Designing a minibinder against succinate dehydrogenase assembly factor 2

The target is succinate dehydrogenase assembly factor 2 from Rhodospirillales.

Target sequence: MTGDQISADEAGLRRRLLFQSKHRGVKELDLILGRFAEAHLSQFHMAALQQFAVLLGEPDPDIYDWLVGRVPLPARLQNPVTGLLLDFTNREKTAL

Starting binder: SEEELERSTRITLRTSQRLLARFKKEPPEQRRQALAAFKEVFEGIESNARKLIASLKDPEKRREFRRLLREMEAAYREASQ

Predicted complex (target, then binder):
Amino acid sequence: MTGDQISADEAGLRRRLLFQSKHRGVKELDLILGRFAEAHLSQFHMAALQQFAVLLGEPDPDIYDWLVGRVPLPARLQNPVTGLLLDFTNREKTAL
Amino acid sequence: SEEELERSTRITLRTSQRLLARFKKEPPEQRRQALAAFKEVFEGIESNARKLIASLKDPEKRREFRRLLREMEAAYREASQ
């Protein structure tokens, strides 16, 4: 895969993930994930985009429980992107 | 847009710095594992910030982003100790 194709794939994946983050259909998730994606997704290259995609593939009730801290994040999802997301979620609550 | 890129970069640098600073509270083995996992993402964030700094025409903004980048890099070095 060439450098131009990788950049095009990143842009497409970034657009898809931004859309998915804002359109979960659950009010709190749309706000939290949408704001996170708007703040960070332009900074992510393929590895980080793929890490975020894995998280967004999880069931919404599980994602919610992890973000509010009701259930610990499983080890398989502990990565730099979910670390940024959990810190972002905590900071957003405080900064309101 | 250019303003959106600046805002995103500022937020990402500050959030990364906070996350890196929290690694110091972890036991050494967990800290090493977290830093290894963060390395590739950290390098991408550094690269993006350097590109932005090189493109900024306003000297005050260049100075701001250089400071934010240096603070994040310092947090990474400190967590590596």

Every structure and outcome here comes from prediction, and no affinity has been measured.

The first step substitutes T15I, S47R, N48R and S80T. Swapped into the baseline, the best design so far, they impair predicted binding. Binder T15 sits against target H40, L84 and D87, and binder N48 hydrogen-bonds to target Q43 and H45, while the other two have no steady contact. The variant has no reliable docked position, perhaps because isoleucine crowds its site or arginine cannot reproduce asparagine's short-range bonds.

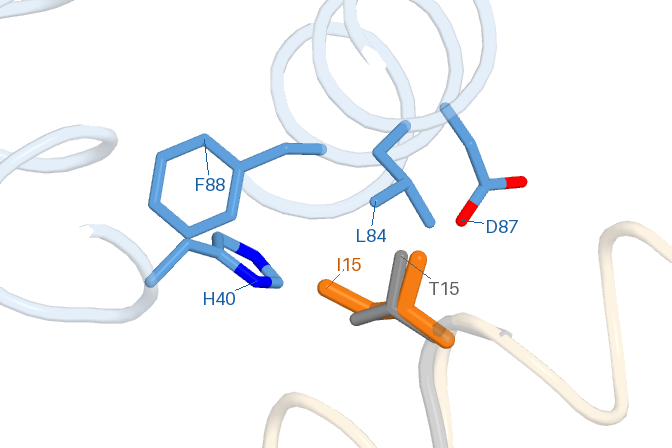
T15I overlaid on the earlier pose near target H40, L84, D87 and F88, with the old side chain gray, the new one orange and target residues blue. Each close-up shows one of several predicted models, with close polar atoms joined by dashes; a bond that most other predictions lack is treated as absent in the text.

Once T9S and E46R are in the sequence, predicted affinity is higher. The contacts don't explain why: binder positions 8 and 9 both lose hydrogen bonds to target Q43, and position 46 makes no lasting contact before or after. The pair becomes part of the baseline.

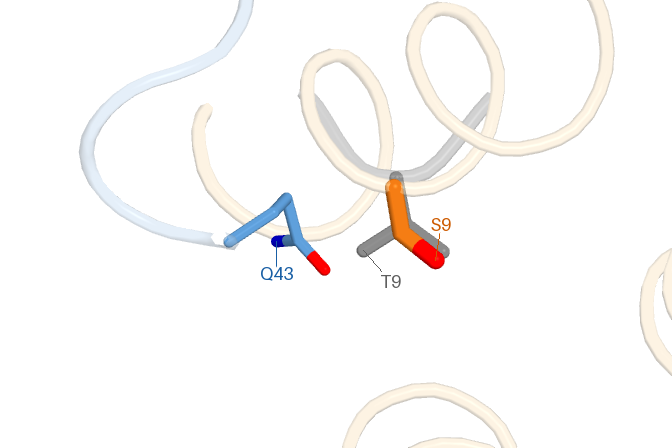
T9S beside target Q43.

The variant with S8E, T12I, E26W and S55A is predicted to underperform the baseline badly. In the binder's first helix, S8 hydrogen-bonds to target S42 and the backbone of A39, and T12 to target H40. Both hydroxyls disappear, which could explain the uncertain docking better than the changes at 26 and 55, which have no regular contacts.

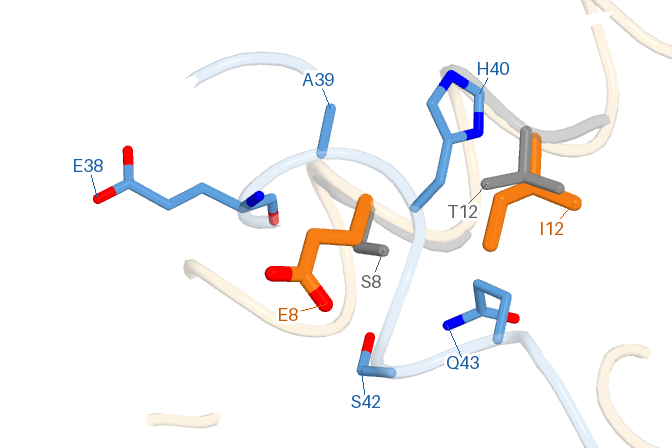
S8E and T12I overlaid on the earlier pose, with target E38, A39, H40, S42 and Q43.

With R18L and R22Q, modelled affinity sinks far below the baseline. Both binder arginines form salt bridges with target D87, and R18 also leans on target R91 despite their like charges. Neutral replacements cannot pair with the aspartate's charge, a plausible reason that no convincing complex forms.

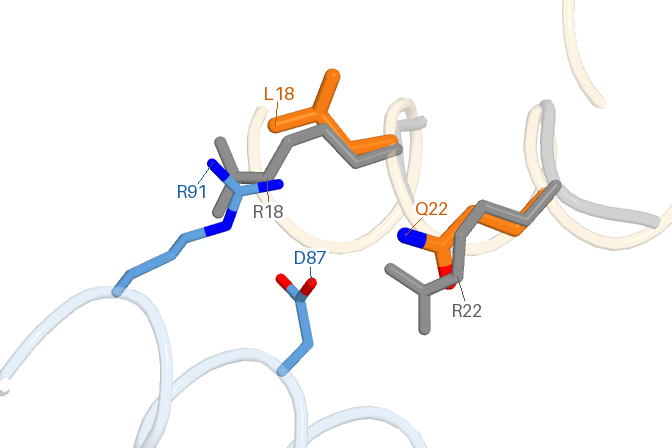
R18L and R22Q with target D87 and R91.

S16M sharply weakens predicted binding. Binder S16 only grazes target L84, and with methionine there the binder's placement becomes unreliable. The longer side chain may lack room in this baseline, though the contacts don't settle it.

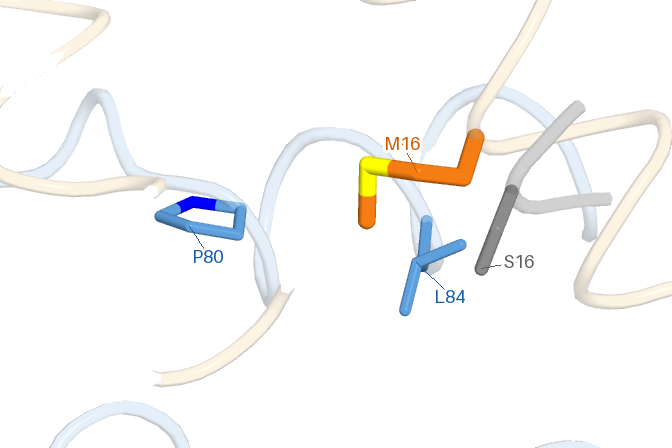
S16M near target P80 and L84.

Swapped into the baseline, M72L hardly alters predicted binding. Neither side chain engages the target from this spot in the binder's fourth helix, so methionine stays.

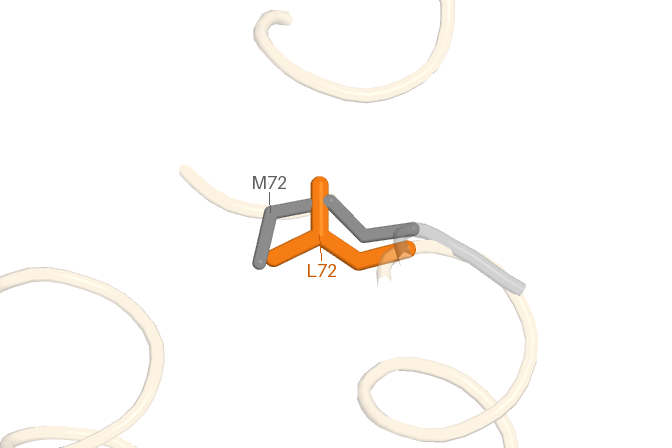
M72L, with no target residue close enough to draw.

Once L5V, S9E, R18K and V41I are in, expected affinity is much lower. Binder L5 and S9 both brush target Q43, R18 pairs with target D87, and V41, in the third helix, nestles against target A48 and P80. No dependable pose remains. Lysine keeps the charge but shortens the reach, and isoleucine adds bulk, yet any of the four could be responsible.

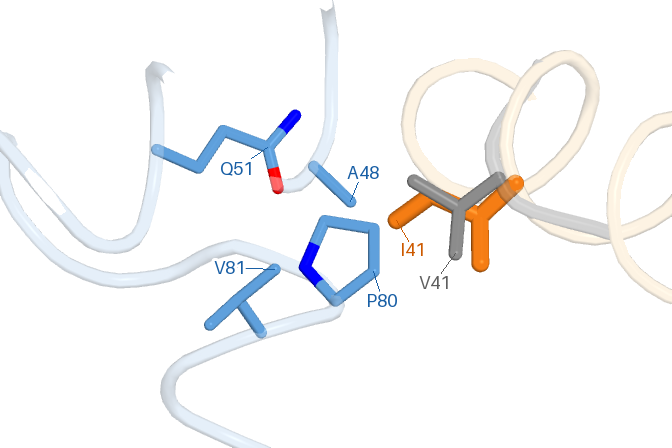
V41I overlaid on the earlier pose, with target A48, Q51, P80 and V81.

The K24A variant's predicted binding roughly parallels the baseline. Position 24 in the first helix has no steady partner on the target as lysine or alanine, and the substitution is not kept.

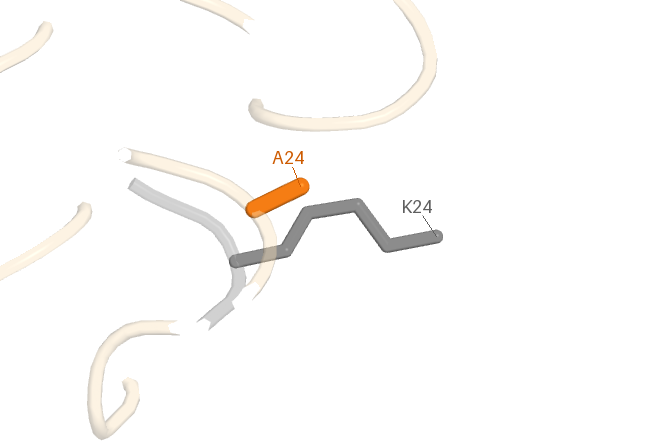
K24A, with no target residue within drawing range.

With S8E and I11V, computed affinity falls well below the baseline, and the docking is uncertain. Valine shortens the binder side chain resting on target A39, while glutamate again removes the hydroxyl that bonds to target A39 and S42. Two losses involving S8E make it a suspect, although it is never tested alone.

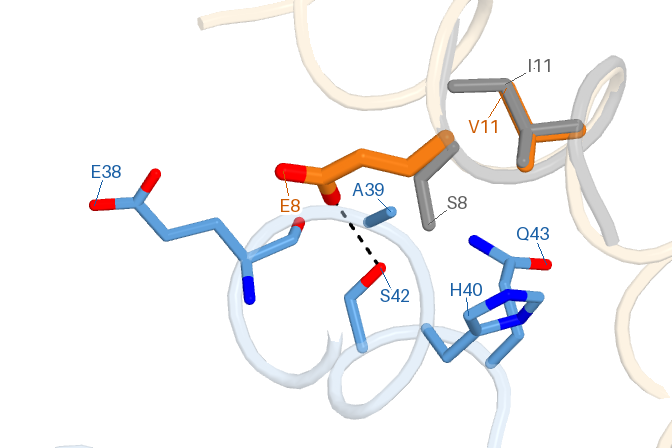
S8E and I11V with target E38, A39, H40, S42 and Q43.

T15V greatly weakens predicted binding. Valine is nearly threonine's shape, with a methyl replacing the hydroxyl, yet the binder no longer settles on the target. A branched, wholly nonpolar side chain may fit poorly beside polar target H40 and D87, which would also agree with the step containing T15I.

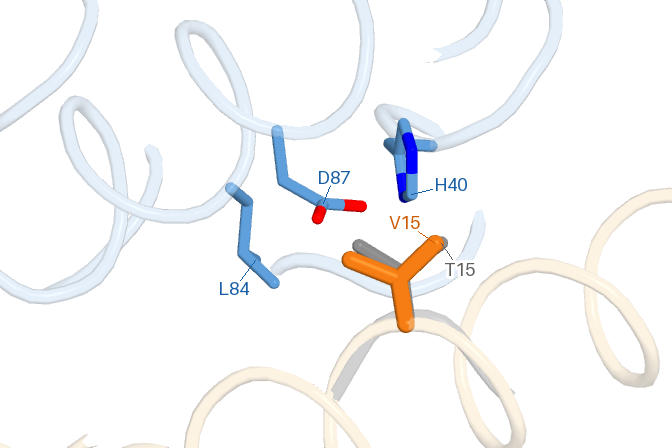
T15V overlaid on the earlier pose, with target H40, L84 and D87.

Swapped into the baseline, S9T and E78R severely impair predicted binding. Binder S9 skims target Q43, E78 in the fourth helix has no stable contact, and the variant lacks a trustworthy pose. Threonine at 9 hydrogen-bonded to target Q43 in the starting design, so the contacts offer no explanation.

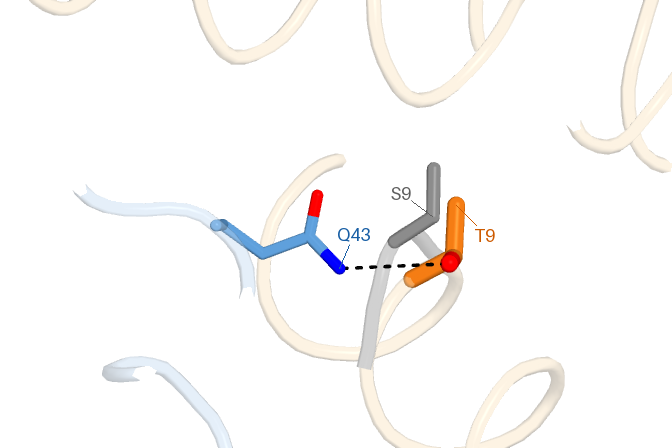
S9T beside target Q43.

Once T12G and L19Y are in place, predicted affinity is far lower, with no well-defined complex. Glycine gives up binder T12's hydrogen bond to target H40 and its packing on H40 and Q43, and tends to loosen helices. Tyrosine may also be too large where binder L19 lies against target G83 and L84.

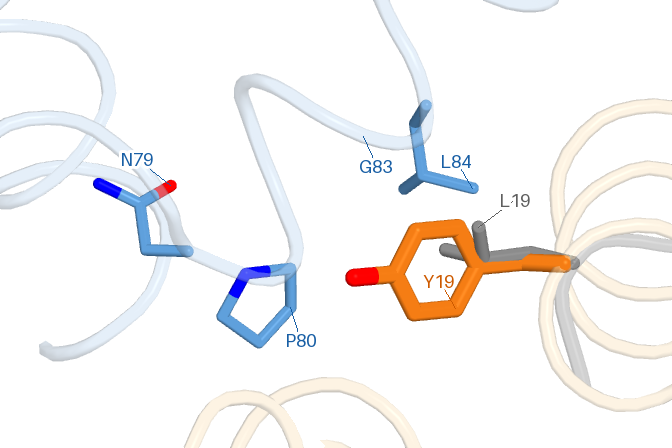
L19Y overlaid on the earlier pose, with target N79, P80, G83 and L84.

The T15A variant's predicted binding outperforms the baseline by a wide margin. Where threonine presses on target H40, L84 and D87, alanine makes only light contact. The likely reading is a tight spot: threonine is tolerated, perhaps thanks to its hydroxyl, valine and isoleucine appear not to be, and alanine lets the helix sit comfortably. Alanine also favors helices more than those branched residues do. T15A joins the baseline.

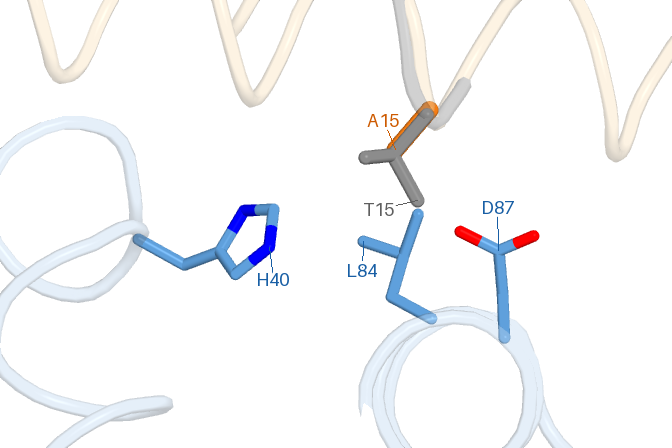
T15A with target H40, L84 and D87.

With S16R and L19M, modelled affinity drops far below the baseline, and the pose becomes doubtful. Arginine brings a long, charged side chain to where binder S16 grazes nonpolar target L84. Methionine may match target G83 and L84 less closely than binder L19 does. Either could account for the loss.

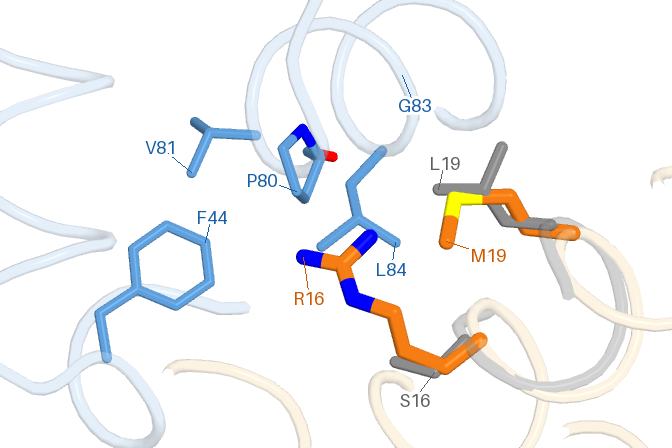
L19M and S16R overlaid on the earlier pose, with target F44, P80, V81, G83 and L84.

L5A, A15V, L19M and A37I together weaken predicted binding heavily, leaving no credible docking. Binder L5 lightly touches target S42 and Q43, and A37, in a loop, lightly touches target Q51 and P80. Valine at 15, already costly on its own, is the clearest suspect, though L19's packing changes again too.

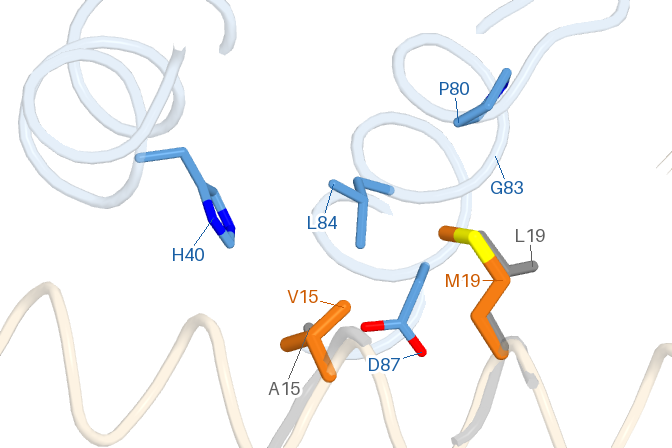
L19M and A15V overlaid on the earlier pose, with target H40, P80, G83, L84 and D87.

Swapped into the baseline, S16M, F23I, A37N and I45V boost predicted binding. Binder M16 packs against target L84, which serine only grazed, and the backbone of binder N37 hydrogen-bonds to target Q51. Binder S8 gains packing on target Q43, while position 23 still lacks a steady contact and 45 still just brushes Q43. S16M was harmful alone, so its effect seems to depend on its surroundings, which now include A15. All four are carried forward, and none can claim the gain individually.

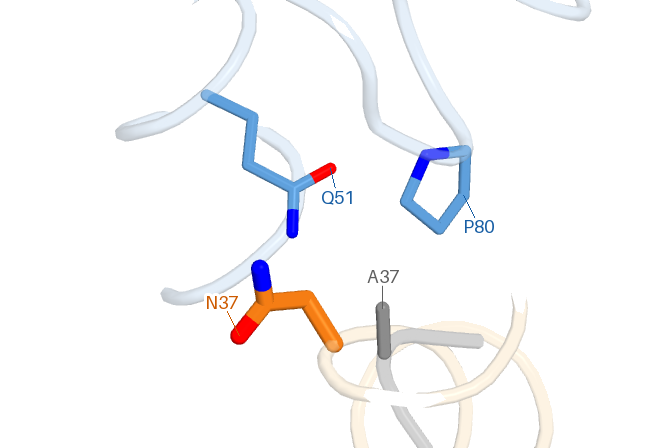
A37N with target Q51 and P80.

Once L5F, M16K, E40M and V41M are in, expected affinity is much lower, and the binder has no secure placement. Lysine puts a charge where binder M16 meets target L84, and methionine may overfill binder V41's seat on target A47, A48 and P80. Binder L5 and E40 make only glancing contacts, with target S42 and Q43 and with A47 respectively. The four effects cannot be separated.

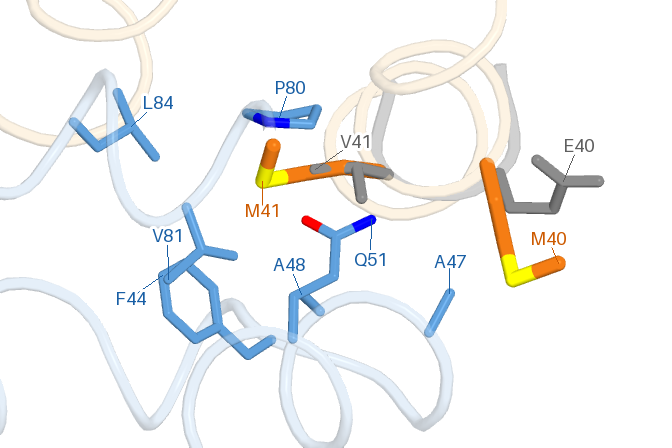
V41M and E40M overlaid on the earlier pose, with target F44, A47, A48, Q51, P80, V81 and L84.

The best design overall carries T9S, T15A, S16M, F23I, A37N, I45V and E46R. It has a confidently modelled interface and is predicted to bind far better than the start.

Final binder: SEEELERSSRITLRAMQRLLARIKKEPPEQRRQALANFKEVFEGVRSNARKLIASLKDPEKRREFRRLLREMEAAYREASQ

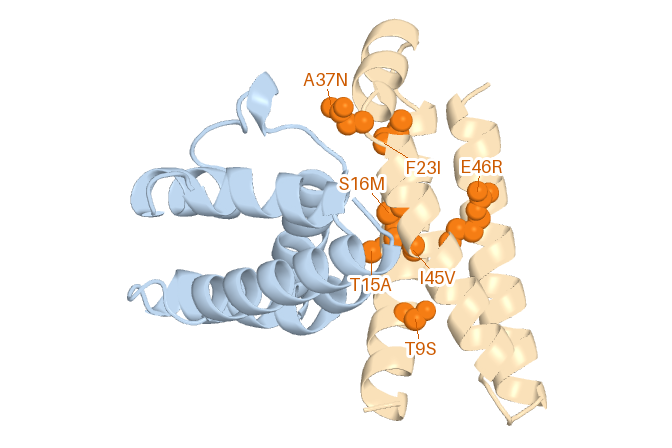
The final complex, with the target pale blue, the binder pale orange and side chains that differ from the start as orange spheres.

The predictions favor a binder that meets the target's polar patch with short hydrogen-bonding side chains: S8 for target S42 and the A39 backbone, T12 for target H40, and N48 for target Q43 and H45. They favor arginine at 18 to pair with target D87, while binder R22's salt bridge is absent from the final model. Nonpolar residues carry most of the rest, with binder I11 on target A39, L19 on target P80, G83 and L84, F38 on target P80, and V41 on target A47, A48 and P80. The binder's backbone at 37 adds a bond to target Q51.

The clearest preference is for small alanine at binder position 15, avoiding valine and probably isoleucine. Methionine at 16 suits target L84 only in the later setting. The predictions also argue against glutamate at 8, positive charge at 16, replacing T12, R18 or L19, and enlarging V41, though these warnings all come from steps with several substitutions.